Editing an antibody Fv against a bacterial microcompartment protein

The starting design is an antibody Fv whose heavy and light chain loops sit across helices and loops of its target, a bacterial microcompartment domain-containing protein from Eubacteriaceae.

Target sequence: MKVKYQFISNPDSNTVRLVQGRMRPAERKRMEEGQMPDFGAFLLIQGTIPEMIQAADISVKASDVVSFELVGNCPQSFITIVIAGKIRSVQTALKAVLAARDNRTDDILGSFA

Starting design: VH: QVQLQESGPGLVKPSETLSLTCTVSGFSMTGAIIHWVRQAPGKGLEWLGVILDTGTTVYNTPFTSRLTISVDTSKNQFSLKLSSVTAADTAVYYCARSDDGYLDHWGQGTLVTVSS VL: EIVLTQSPDFQSVTPKEKVTITCRASQSVVENLHWYQQKPDQSPKLLIKHASELESGIPSRFSGSGSGTDFTLTINSLEAEDAATYYCQQSEQRPVTFGQGTKLEIK

Computed backbone of the complex, before any changes:
Amino acid sequence: MKVKYQFISNPDSNTVRLVQGRMRPAERKRMEEGQMPDFGAFLLIQGTIPEMIQAADISVKASDVVSFELVGNCPQSFITIVIAGKIRSVQTALKAVLAARDNRTDDILGSFA
Amino acid sequence: QVQLQESGPGLVKPSETLSLTCTVSGFSMTGAIIHWVRQAPGKGLEWLGVILDTGTTVYNTPFTSRLTISVDTSKNQFSLKLSSVTAADTAVYYCARSDDGYLDHWGQGTLVTVSS
Amino acid sequence: EIVLTQSPDFQSVTPKEKVTITCRASQSVVENLHWYQQKPDQSPKLLIKHASELESGIPSRFSGSGSGTDFTLTINSLEAEDAATYYCQQSEQRPVTFGQGTKLEIK
Repeated sequence: MKVKYQFISNPDSNTVRLVQGRMRPAERKRMEEGQMPDFGAFLLIQGTIPEMIQAADISVKASDVVSFELVGNCPQSFITIVIAGKIRSVQTALKAVLAARDNRTDDILGSFA
Repeated sequence: QVQLQESGPGLVKPSETLSLTCTVSGFSMTGAIIHWVRQAPGKGLEWLGVILDTGTTVYNTPFTSRLTISVDTSKNQFSLKLSSVTAADTAVYYCARSDDGYLDHWGQGTLVTVSS
Repeated sequence: EIVLTQSPDFQSVTPKEKVTITCRASQSVVENLHWYQQKPDQSPKLLIKHASELESGIPSRFSGSGSGTDFTLTINSLEAEDAATYYCQQSEQRPVTFGQGTKLEIK
């Protein structure tokens, strides 16, 4: 099953504001107060809660990126996360997420290495 | 100006725990990513692990049972503990900040000698 | 894990000559390979990021090239101050890995 995602390079300032407007207030405040990684790219990934929690974890462990949820209603109860950072770091995170999904066996839990 | 400074005891006895602190300044702790790298005398660079400001860590495989890396954002400090040390753990220990995969700022390093 | 193999391990060179150091990755790191210079008793210093991007403040005689598995650091017209050990590092996968180092000395 293919992961639904969109990769946005060098986002326009209005695009950044759309993303920021859907962040939880505490996370938006955290990003505004720090020297966050450049928003050279956004990776928007959508799926079930377990899938997106795992994708966020893989991403922040694989490269120099931040992750956060985009808040909003989805009729199918999916959630959207954003992986943000410089373009190359976000590309590395995407590769790690896709590699983990390619190795997943839906019939077998717990190839736990 | 970005600065990192390692500190800790220069001599540690075998089987004891090596404890180091990296004090940082000149950048925000929010979103900070700090690596620990060591170098045995006359040898190459060995990556130990990385920590995010949130406390998330990734350790190099040989060290997963002995290494603990932590952060105290209120003190601008990152800490390293390496348990059950031997002479093989004698090295200069560096902390370094990463940006987009590369380590752009390094501390001066601190030599830790493991000896009886 | 990705193994980085540098060549040569050691090179004795004459000032003003061109020096080439290679780094080979055991699998593709795309362009996520970086070069460091380490002089005796000093911390490593970033020279080249992402295969070919010169770090600010680094002399233009340093350059980098390559992608995938084969990378090159070049010093055009070596100067005495360039005597150091050079390391490559990849950021494509964690654990982060370094090459074994290349020591340059002045004849």

Every structure and outcome here reflects how a prediction model sees the interface, and none comes from a lab measurement. Residues are numbered sequentially along each chain, not by an antibody scheme.

Target Asp64 is a hub: heavy Ser98 and the backbone of heavy Gly101 hydrogen-bond to it, heavy Ile33 rests against it, and light Arg94 forms a salt bridge with it. Around this hub, acidic binder residues meet basic target residues. Heavy Asp53 pairs with target Arg30, heavy Asp99 with target Lys86, light Glu31 and Glu53 with target Arg88, and light Glu92 with target Lys95. Each candidate is made from, and compared with, the best design so far, called the working design.

1. Q: What is the verdict on heavy Gly31→Asp, heavy Asp99→Gln and light Glu31→Asp together: tighter, looser or the same predicted binding? A: Far looser, and the edits are dropped. Heavy Gly31 only grazes target Arg30, but heavy Asp99 and light Glu31 hold salt bridges to target Lys86 and Arg88. Glutamine removes the charge from the first bridge, and aspartate shortens the reach of the second. Either could matter, but the candidate has no reliable placement on the target, and the edits cannot be judged separately.

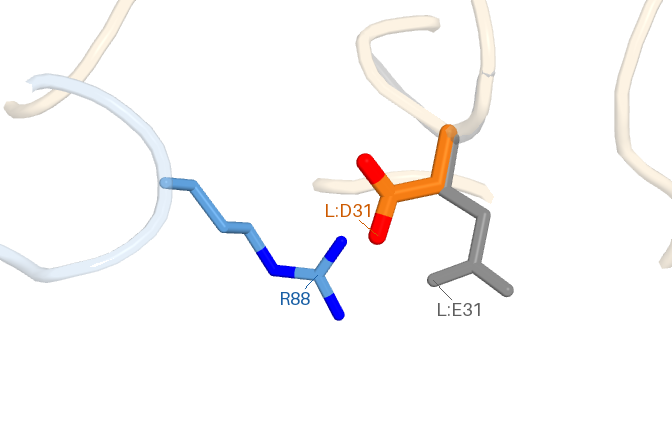
Light Glu31→Asp near target Arg88, overlaid on the earlier pose, with the old side chain gray, the new one orange and the target blue. In every panel, a dashed line is a polar contact in that particular model; some don't hold up in repeat predictions, and the text doesn't count them.

2. Q: Is the light Arg94→Leu candidate predicted to gain or lose affinity? A: It loses a great deal in the prediction, so arginine stays. Light Arg94 bridges to target Asp64, hydrogen-bonds to the backbone of target Lys61 and lies along target Lys61, Ala62 and Ser63. With leucine, no convincing complex emerges. A hydrocarbon side chain supplies neither the charge nor the hydrogen bond, which probably explains the loss.

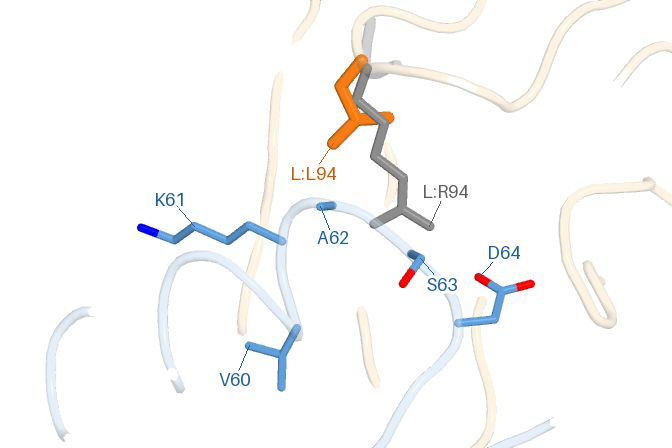
Light Arg94→Leu on the earlier pose, beside target Val60 through Asp64.

3. Q: Does light Ser91→Gly weaken or strengthen the modelled grip? A: It weakens it, and serine is kept. Light Ser91 makes only glancing contact with target Thr92, yet the glycine candidate cannot be placed with confidence. The contacts do not explain this, although glycine might make the loop too flexible.

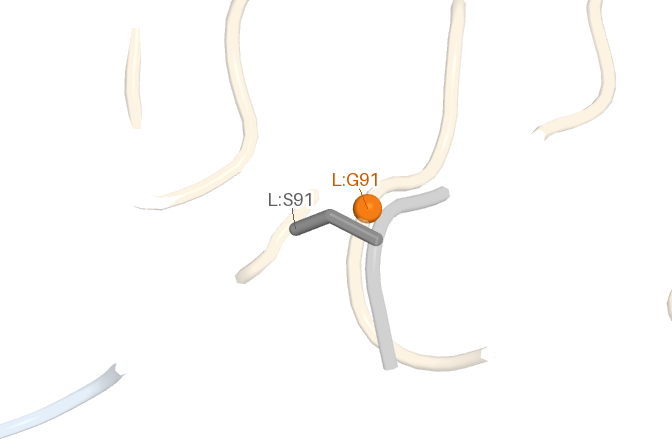
Light Ser91→Gly, with no target residue near enough to be drawn.

4. Q: Should we prioritize heavy Ser28→Arg when choosing which binders to make? A: There is no particular reason to; predicted binding is about the same, and serine stays. Heavy Ser28 brushes target Glu33 and Gly34, while arginine settles against Gly34 without forming a salt bridge. A little more contact at this edge seems to be worth little.

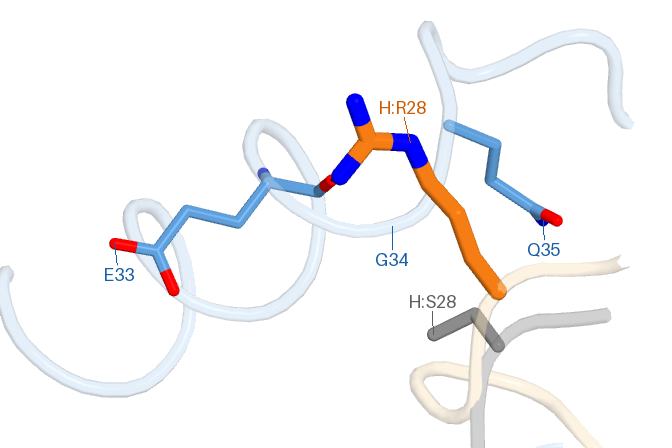
Heavy Ser28→Arg beside target Glu33, Gly34 and Gln35.

5. Q: Is predicted binding tighter, looser or the same with light Asn32→Asp? A: Much looser, so the edit is discarded. Light Asn32 lightly touches target Arg88 and Thr92, and an acid near that arginine might look attractive. However, the candidate finds no dependable binding position. Light Glu31 and Glu53 already serve target Arg88, so another negative charge may crowd them, or the amide may help shape the loop.

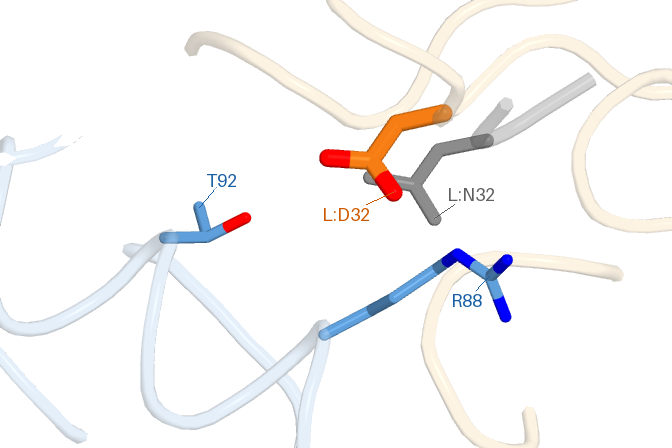
Light Asn32→Asp with target Arg88 and Thr92.

6. Q: Does a candidate with heavy Ser28→Asp, Gly31→Ala and Val58→Trp gain or lose predicted affinity? A: It loses heavily, and none of the edits is kept. Heavy Ser28 and Gly31 hardly reach the target, whereas heavy Val58 leans on target Lys61. Tryptophan may be too bulky for that spot, but with simultaneous edits and no trustworthy new structure, the cause stays open.

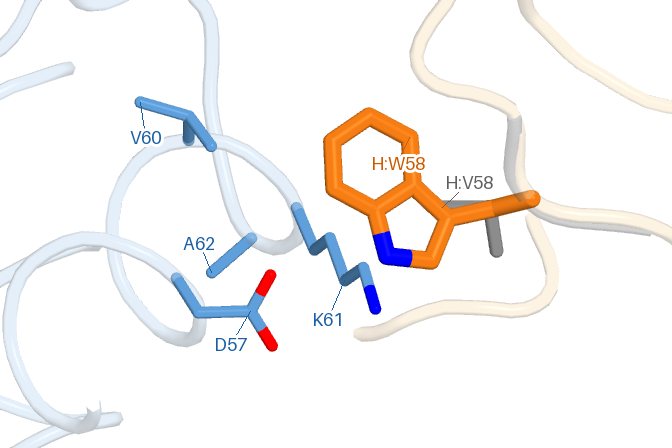
Heavy Val58→Trp on the earlier pose, near target Asp57, Val60, Lys61 and Ala62.

7. Q: Do heavy Thr30→Asp, Leu52→Ile and Asp100→Thr weaken or strengthen the computed grip? A: They weaken it greatly, and the working design stands. Heavy Thr30 rests on target Arg30 and Gly34, and heavy Leu52 skims target Val60. Heavy Asp100 does more, lying against target Lys86 and hydrogen-bonding to target Ser89 and, through its own backbone, target Asp64. Disturbing that network is a plausible cause, though the edit is not isolated and the new contacts are uncertain.

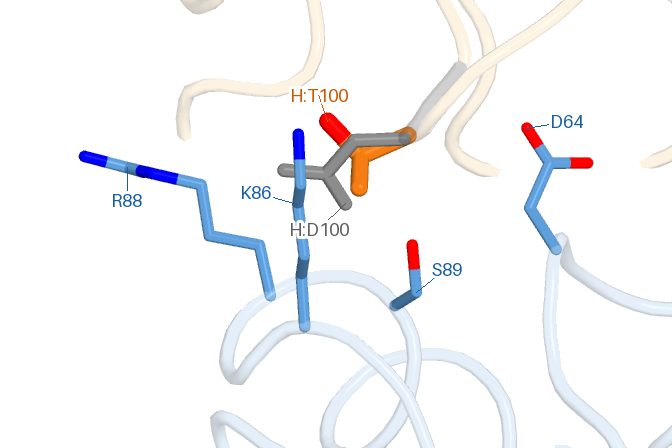
Heavy Asp100→Thr on the earlier pose, among target Asp64, Lys86, Arg88 and Ser89.

8. Q: Does light Asn32→Tyr deserve priority? A: No, set it aside; predicted binding falls sharply. The asparagine's faint contacts with target Arg88 and Thr92 give way to a complex that cannot be modelled reliably. Since both a similarly sized acid and a large aromatic fail here, light Asn32 may have a structural role that its contacts do not reveal.

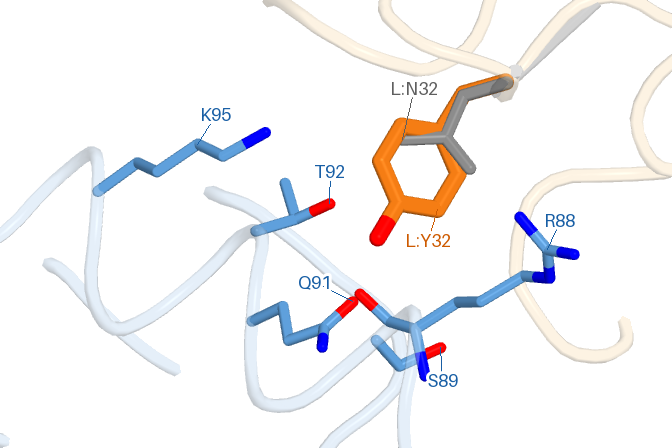
Light Asn32→Tyr on the earlier pose, with target Arg88, Ser89, Gln91, Thr92 and Lys95.

9. Q: What is the verdict on heavy Thr30→Lys, Ser98→Asn and Gly101→Arg: tighter, looser or the same? A: Far looser in the prediction, and all are rejected. Heavy Ser98 and Gly101 hydrogen-bond to target Asp64, and heavy Thr30 touches target Arg30. The candidate has no settled placement. Larger side chains might crowd the hub, or lysine might repel target Arg30, but we cannot tell which edit is responsible.

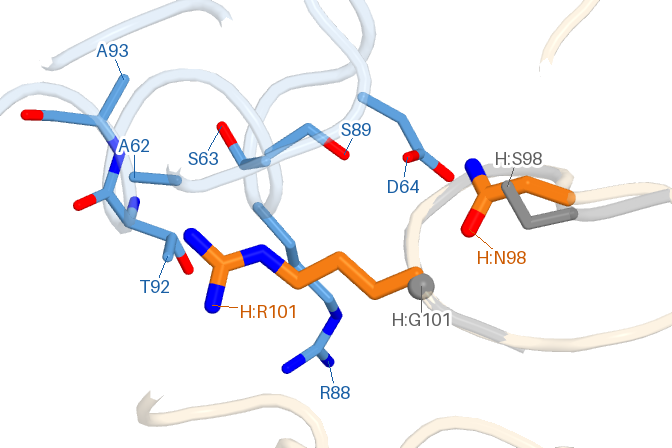
Heavy Gly101→Arg and Ser98→Asn on the earlier pose, with target residues including Ser63, Asp64, Arg88 and Ser89.

10. Q: Is heavy Asp100→Lys expected to gain or lose affinity? A: It is expected to lose a lot, so aspartate remains. Heavy Asp100 hydrogen-bonds to both the side chain and backbone of target Ser89, next to target Lys86. Lysine yields no credible complex, probably because its side chain cannot accept hydrogen bonds and brings positive charge into an already basic patch.

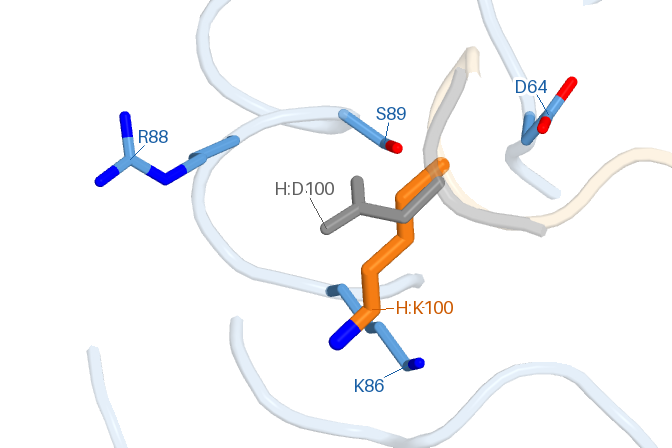
Heavy Asp100→Lys on the earlier pose, among target Asp64, Lys86, Arg88 and Ser89.

11. Q: Does heavy Gly31→Trp weaken or strengthen the predicted grip? A: It strengthens it, and this candidate becomes the working design. Glycine scarcely meets target Arg30, whereas tryptophan packs against target Arg30, Met31, Pro37 and Val66. The broad indole ring appears to cover a largely nonpolar patch that glycine leaves unused, and shielding such surface from water is generally favorable.

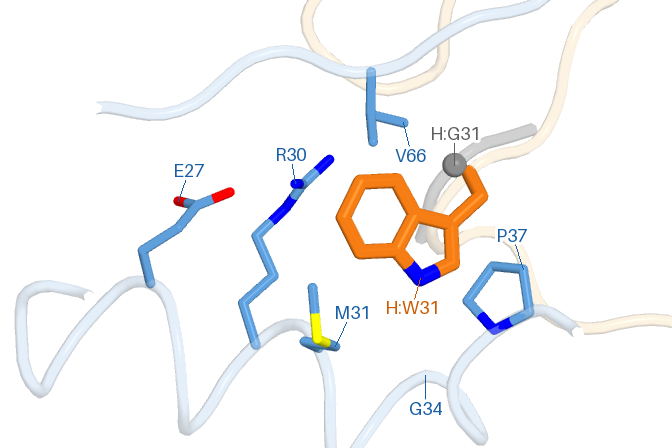
Heavy Gly31→Trp with target Glu27, Arg30, Met31, Gly34, Pro37 and Val66.

12. Q: Should heavy Ile33→Arg be a priority? A: Yes; predicted binding rises, and the edit joins heavy Trp31 in the working design. Isoleucine simply rests against target Asp64, while arginine hydrogen-bonds to the backbone of target Val65. Nearby, heavy Trp31 gains a hydrogen bond to the backbone of target Arg30, and heavy Leu52 closes onto target Val60. Packing is lost between heavy Trp31 and target Pro37, and between light Arg94 and target Ser63. A polar donor seems to suit this spot better than a hydrocarbon.

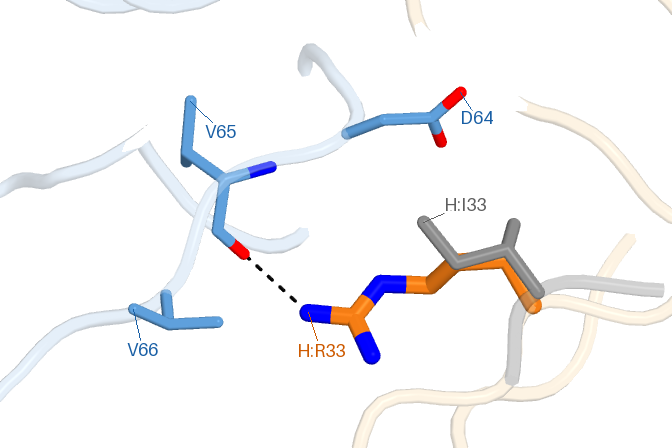
Heavy Ile33→Arg beside target Asp64, Val65 and Val66.

13. Q: Is modelled binding tighter, looser or the same after heavy Trp31→Ser? A: Far looser, so tryptophan stays. In the working design it contacts target Arg30, Met31, Gly34, Met36 and Val66, and hydrogen-bonds to the backbone of that arginine. Serine is too small to cover this surface, and the candidate's placement becomes unreliable. This supports the idea that the ring's breadth matters.

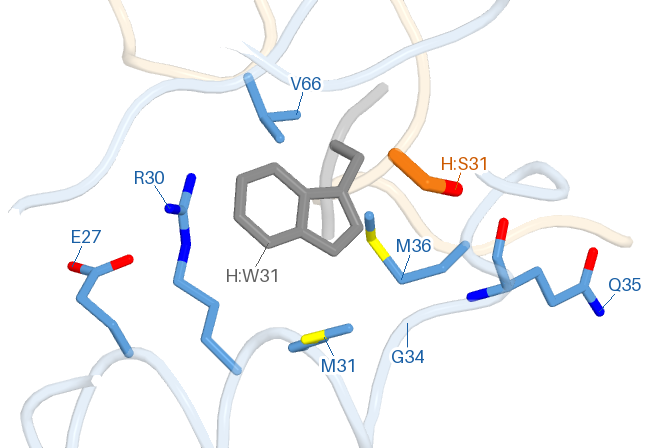
Heavy Trp31→Ser on the earlier pose, with target residues including Arg30, Met31, Gly34, Met36 and Val66.

14. Q: With heavy Arg33→Asn, Leu52→Lys and Gly101→Asn, does the candidate gain or lose affinity? A: It gains predicted affinity, and all three edits enter the working design. Heavy Asn33 gives up arginine's bond to target Val65 and rests against target Asp64. Heavy Lys52 keeps leucine's contact with target Val60 and adds hydrogen bonds to the backbone of target Val60, Ser63 and Val65, as suits an ammonium group among carbonyl oxygens. Heavy Asn101 retains glycine's backbone bond to target Asp64 and adds bonds to target Ser63, Ser89 and the Asp64 backbone. Elsewhere, heavy Trp31 regains target Pro37 but loses its bond to target Arg30, light Arg94 regains target Ser63, and heavy Thr30 and Thr56 ease away from target Arg30 and Lys61, respectively. The richer polar network probably explains the gain, though no single edit can take the credit.

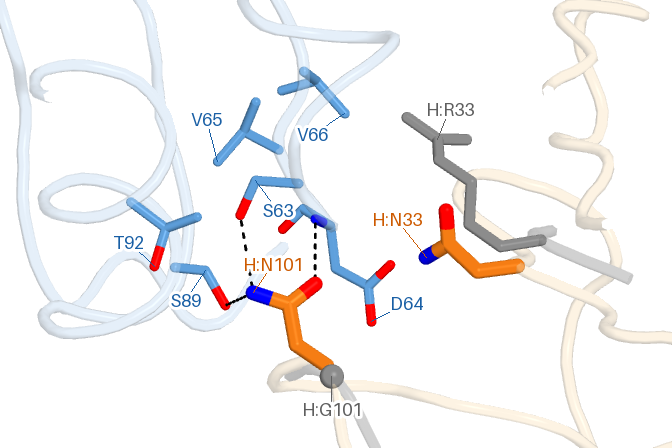
Heavy Gly101→Asn and Arg33→Asn with target Ser63, Asp64, Val65, Val66, Ser89 and Thr92.

15. Q: Would heavy Thr56→Ser weaken or strengthen the grip? A: Neither; the predicted grip is essentially unchanged, and threonine is retained. Both side chains only graze target Val60 and Lys61, so threonine's extra methyl group apparently contributes little.

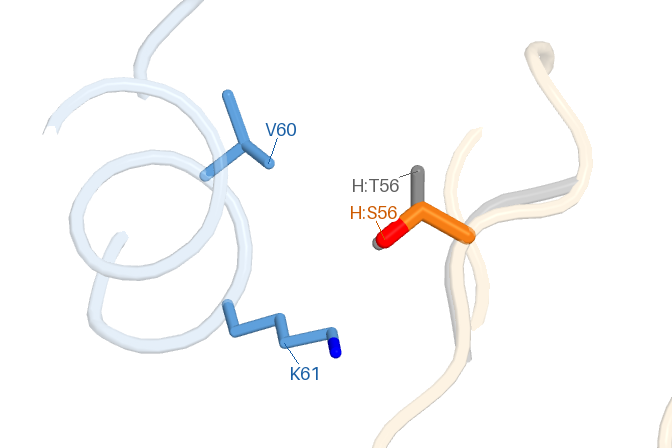
Heavy Thr56→Ser near target Val60 and Lys61.

16. Q: Should we put heavy Lys52→Tyr among the binders to make? A: No; computed binding drops steeply, and lysine stays. Its slender side chain reaches the backbone of target Val60, Ser63 and Val65, whereas the tyrosine candidate has no convincing fit. A rigid ring with a single hydroxyl probably cannot reproduce those bonds, and may be too large for a site that accommodates leucine or lysine.

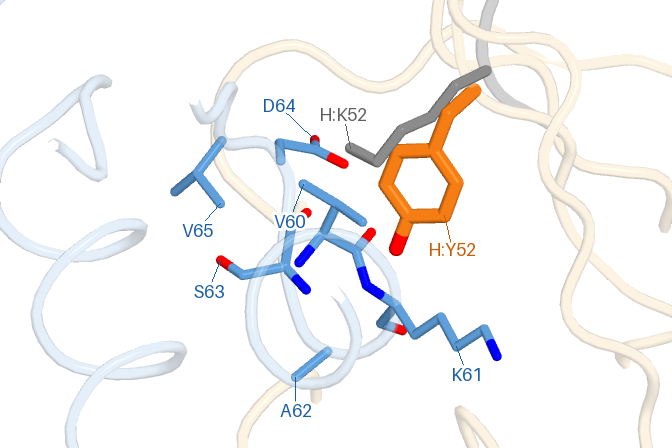
Heavy Lys52→Tyr on the earlier pose, beside target Val60 through Val65.

17. Q: What is the verdict on heavy Ser98→Met: tighter, looser or the same predicted binding? A: Looser, and serine is kept. Heavy Ser98 hydrogen-bonds to target Asp64, which methionine hardly contacts. Heavy Lys52 also loses its bond to target Val60, and heavy Asn101 lets go of target Ser63. New bonds from heavy His35 to target Asp64 and from heavy Asp100 to the backbone of target Arg88 apparently do not compensate. The longer, nonpolar side chain seems to unsettle the network around the hub.

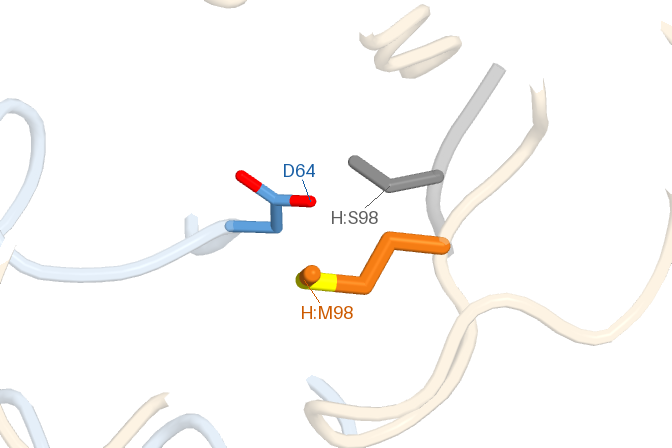
Heavy Ser98→Met beside target Asp64.

The best design overall is candidate 14, which is predicted to bind far better than the start. It carries heavy Gly31→Trp, Ile33→Asn, Leu52→Lys and Gly101→Asn, with the light chain unchanged.

Final design: VH: QVQLQESGPGLVKPSETLSLTCTVSGFSMTWANIHWVRQAPGKGLEWLGVIKDTGTTVYNTPFTSRLTISVDTSKNQFSLKLSSVTAADTAVYYCARSDDNYLDHWGQGTLVTVSS VL: EIVLTQSPDFQSVTPKEKVTITCRASQSVVENLHWYQQKPDQSPKLLIKHASELESGIPSRFSGSGSGTDFTLTINSLEAEDAATYYCQQSEQRPVTFGQGTKLEIK

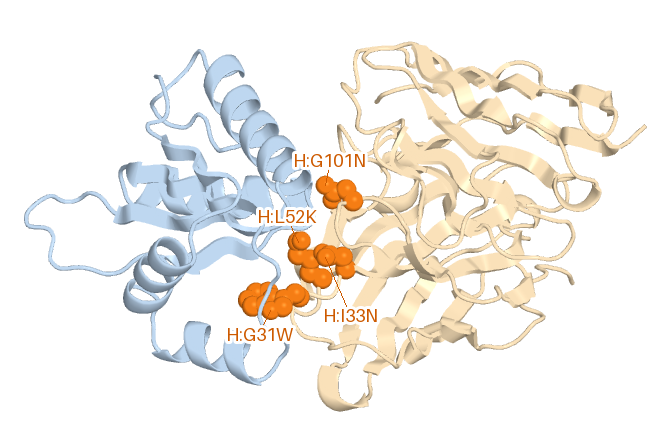
The whole final complex, with the target pale blue, the binder pale orange and the side chains that differ from the start as orange spheres.

So what does this target want from a binder? The predictions favor a large aromatic at heavy position 31, where tryptophan covers target Arg30, Met31, Pro37 and Val66 and, in the final design, hydrogen-bonds to the backbone of target Gln35. They also favor polar partners for the target stretch from Val60 to Val65: light Arg94 and a small heavy Ser98 for target Asp64, heavy Lys52 for the backbone, and heavy Asn101 linking this stretch to target Ser89. At heavy position 33, arginine does better than isoleucine, while the gain from heavy Asn33, Lys52 and Asn101 is seen only as a set.

Around that center, the favored design keeps heavy Asp100 against target Ser89, and acids facing target Arg30, Lys86, Arg88 and Lys95, although those salt bridges are not tested singly. Heavy positions 28 and 56 tolerate arginine and serine, respectively, without benefit. The predictions argue against shrinking heavy Trp31, placing tyrosine at heavy position 52, reversing the charge of heavy Asp100, or making light Arg94 or heavy Ser98 nonpolar. They also favor leaving light Asn32 and Ser91 alone, however little those residues appear to touch the target.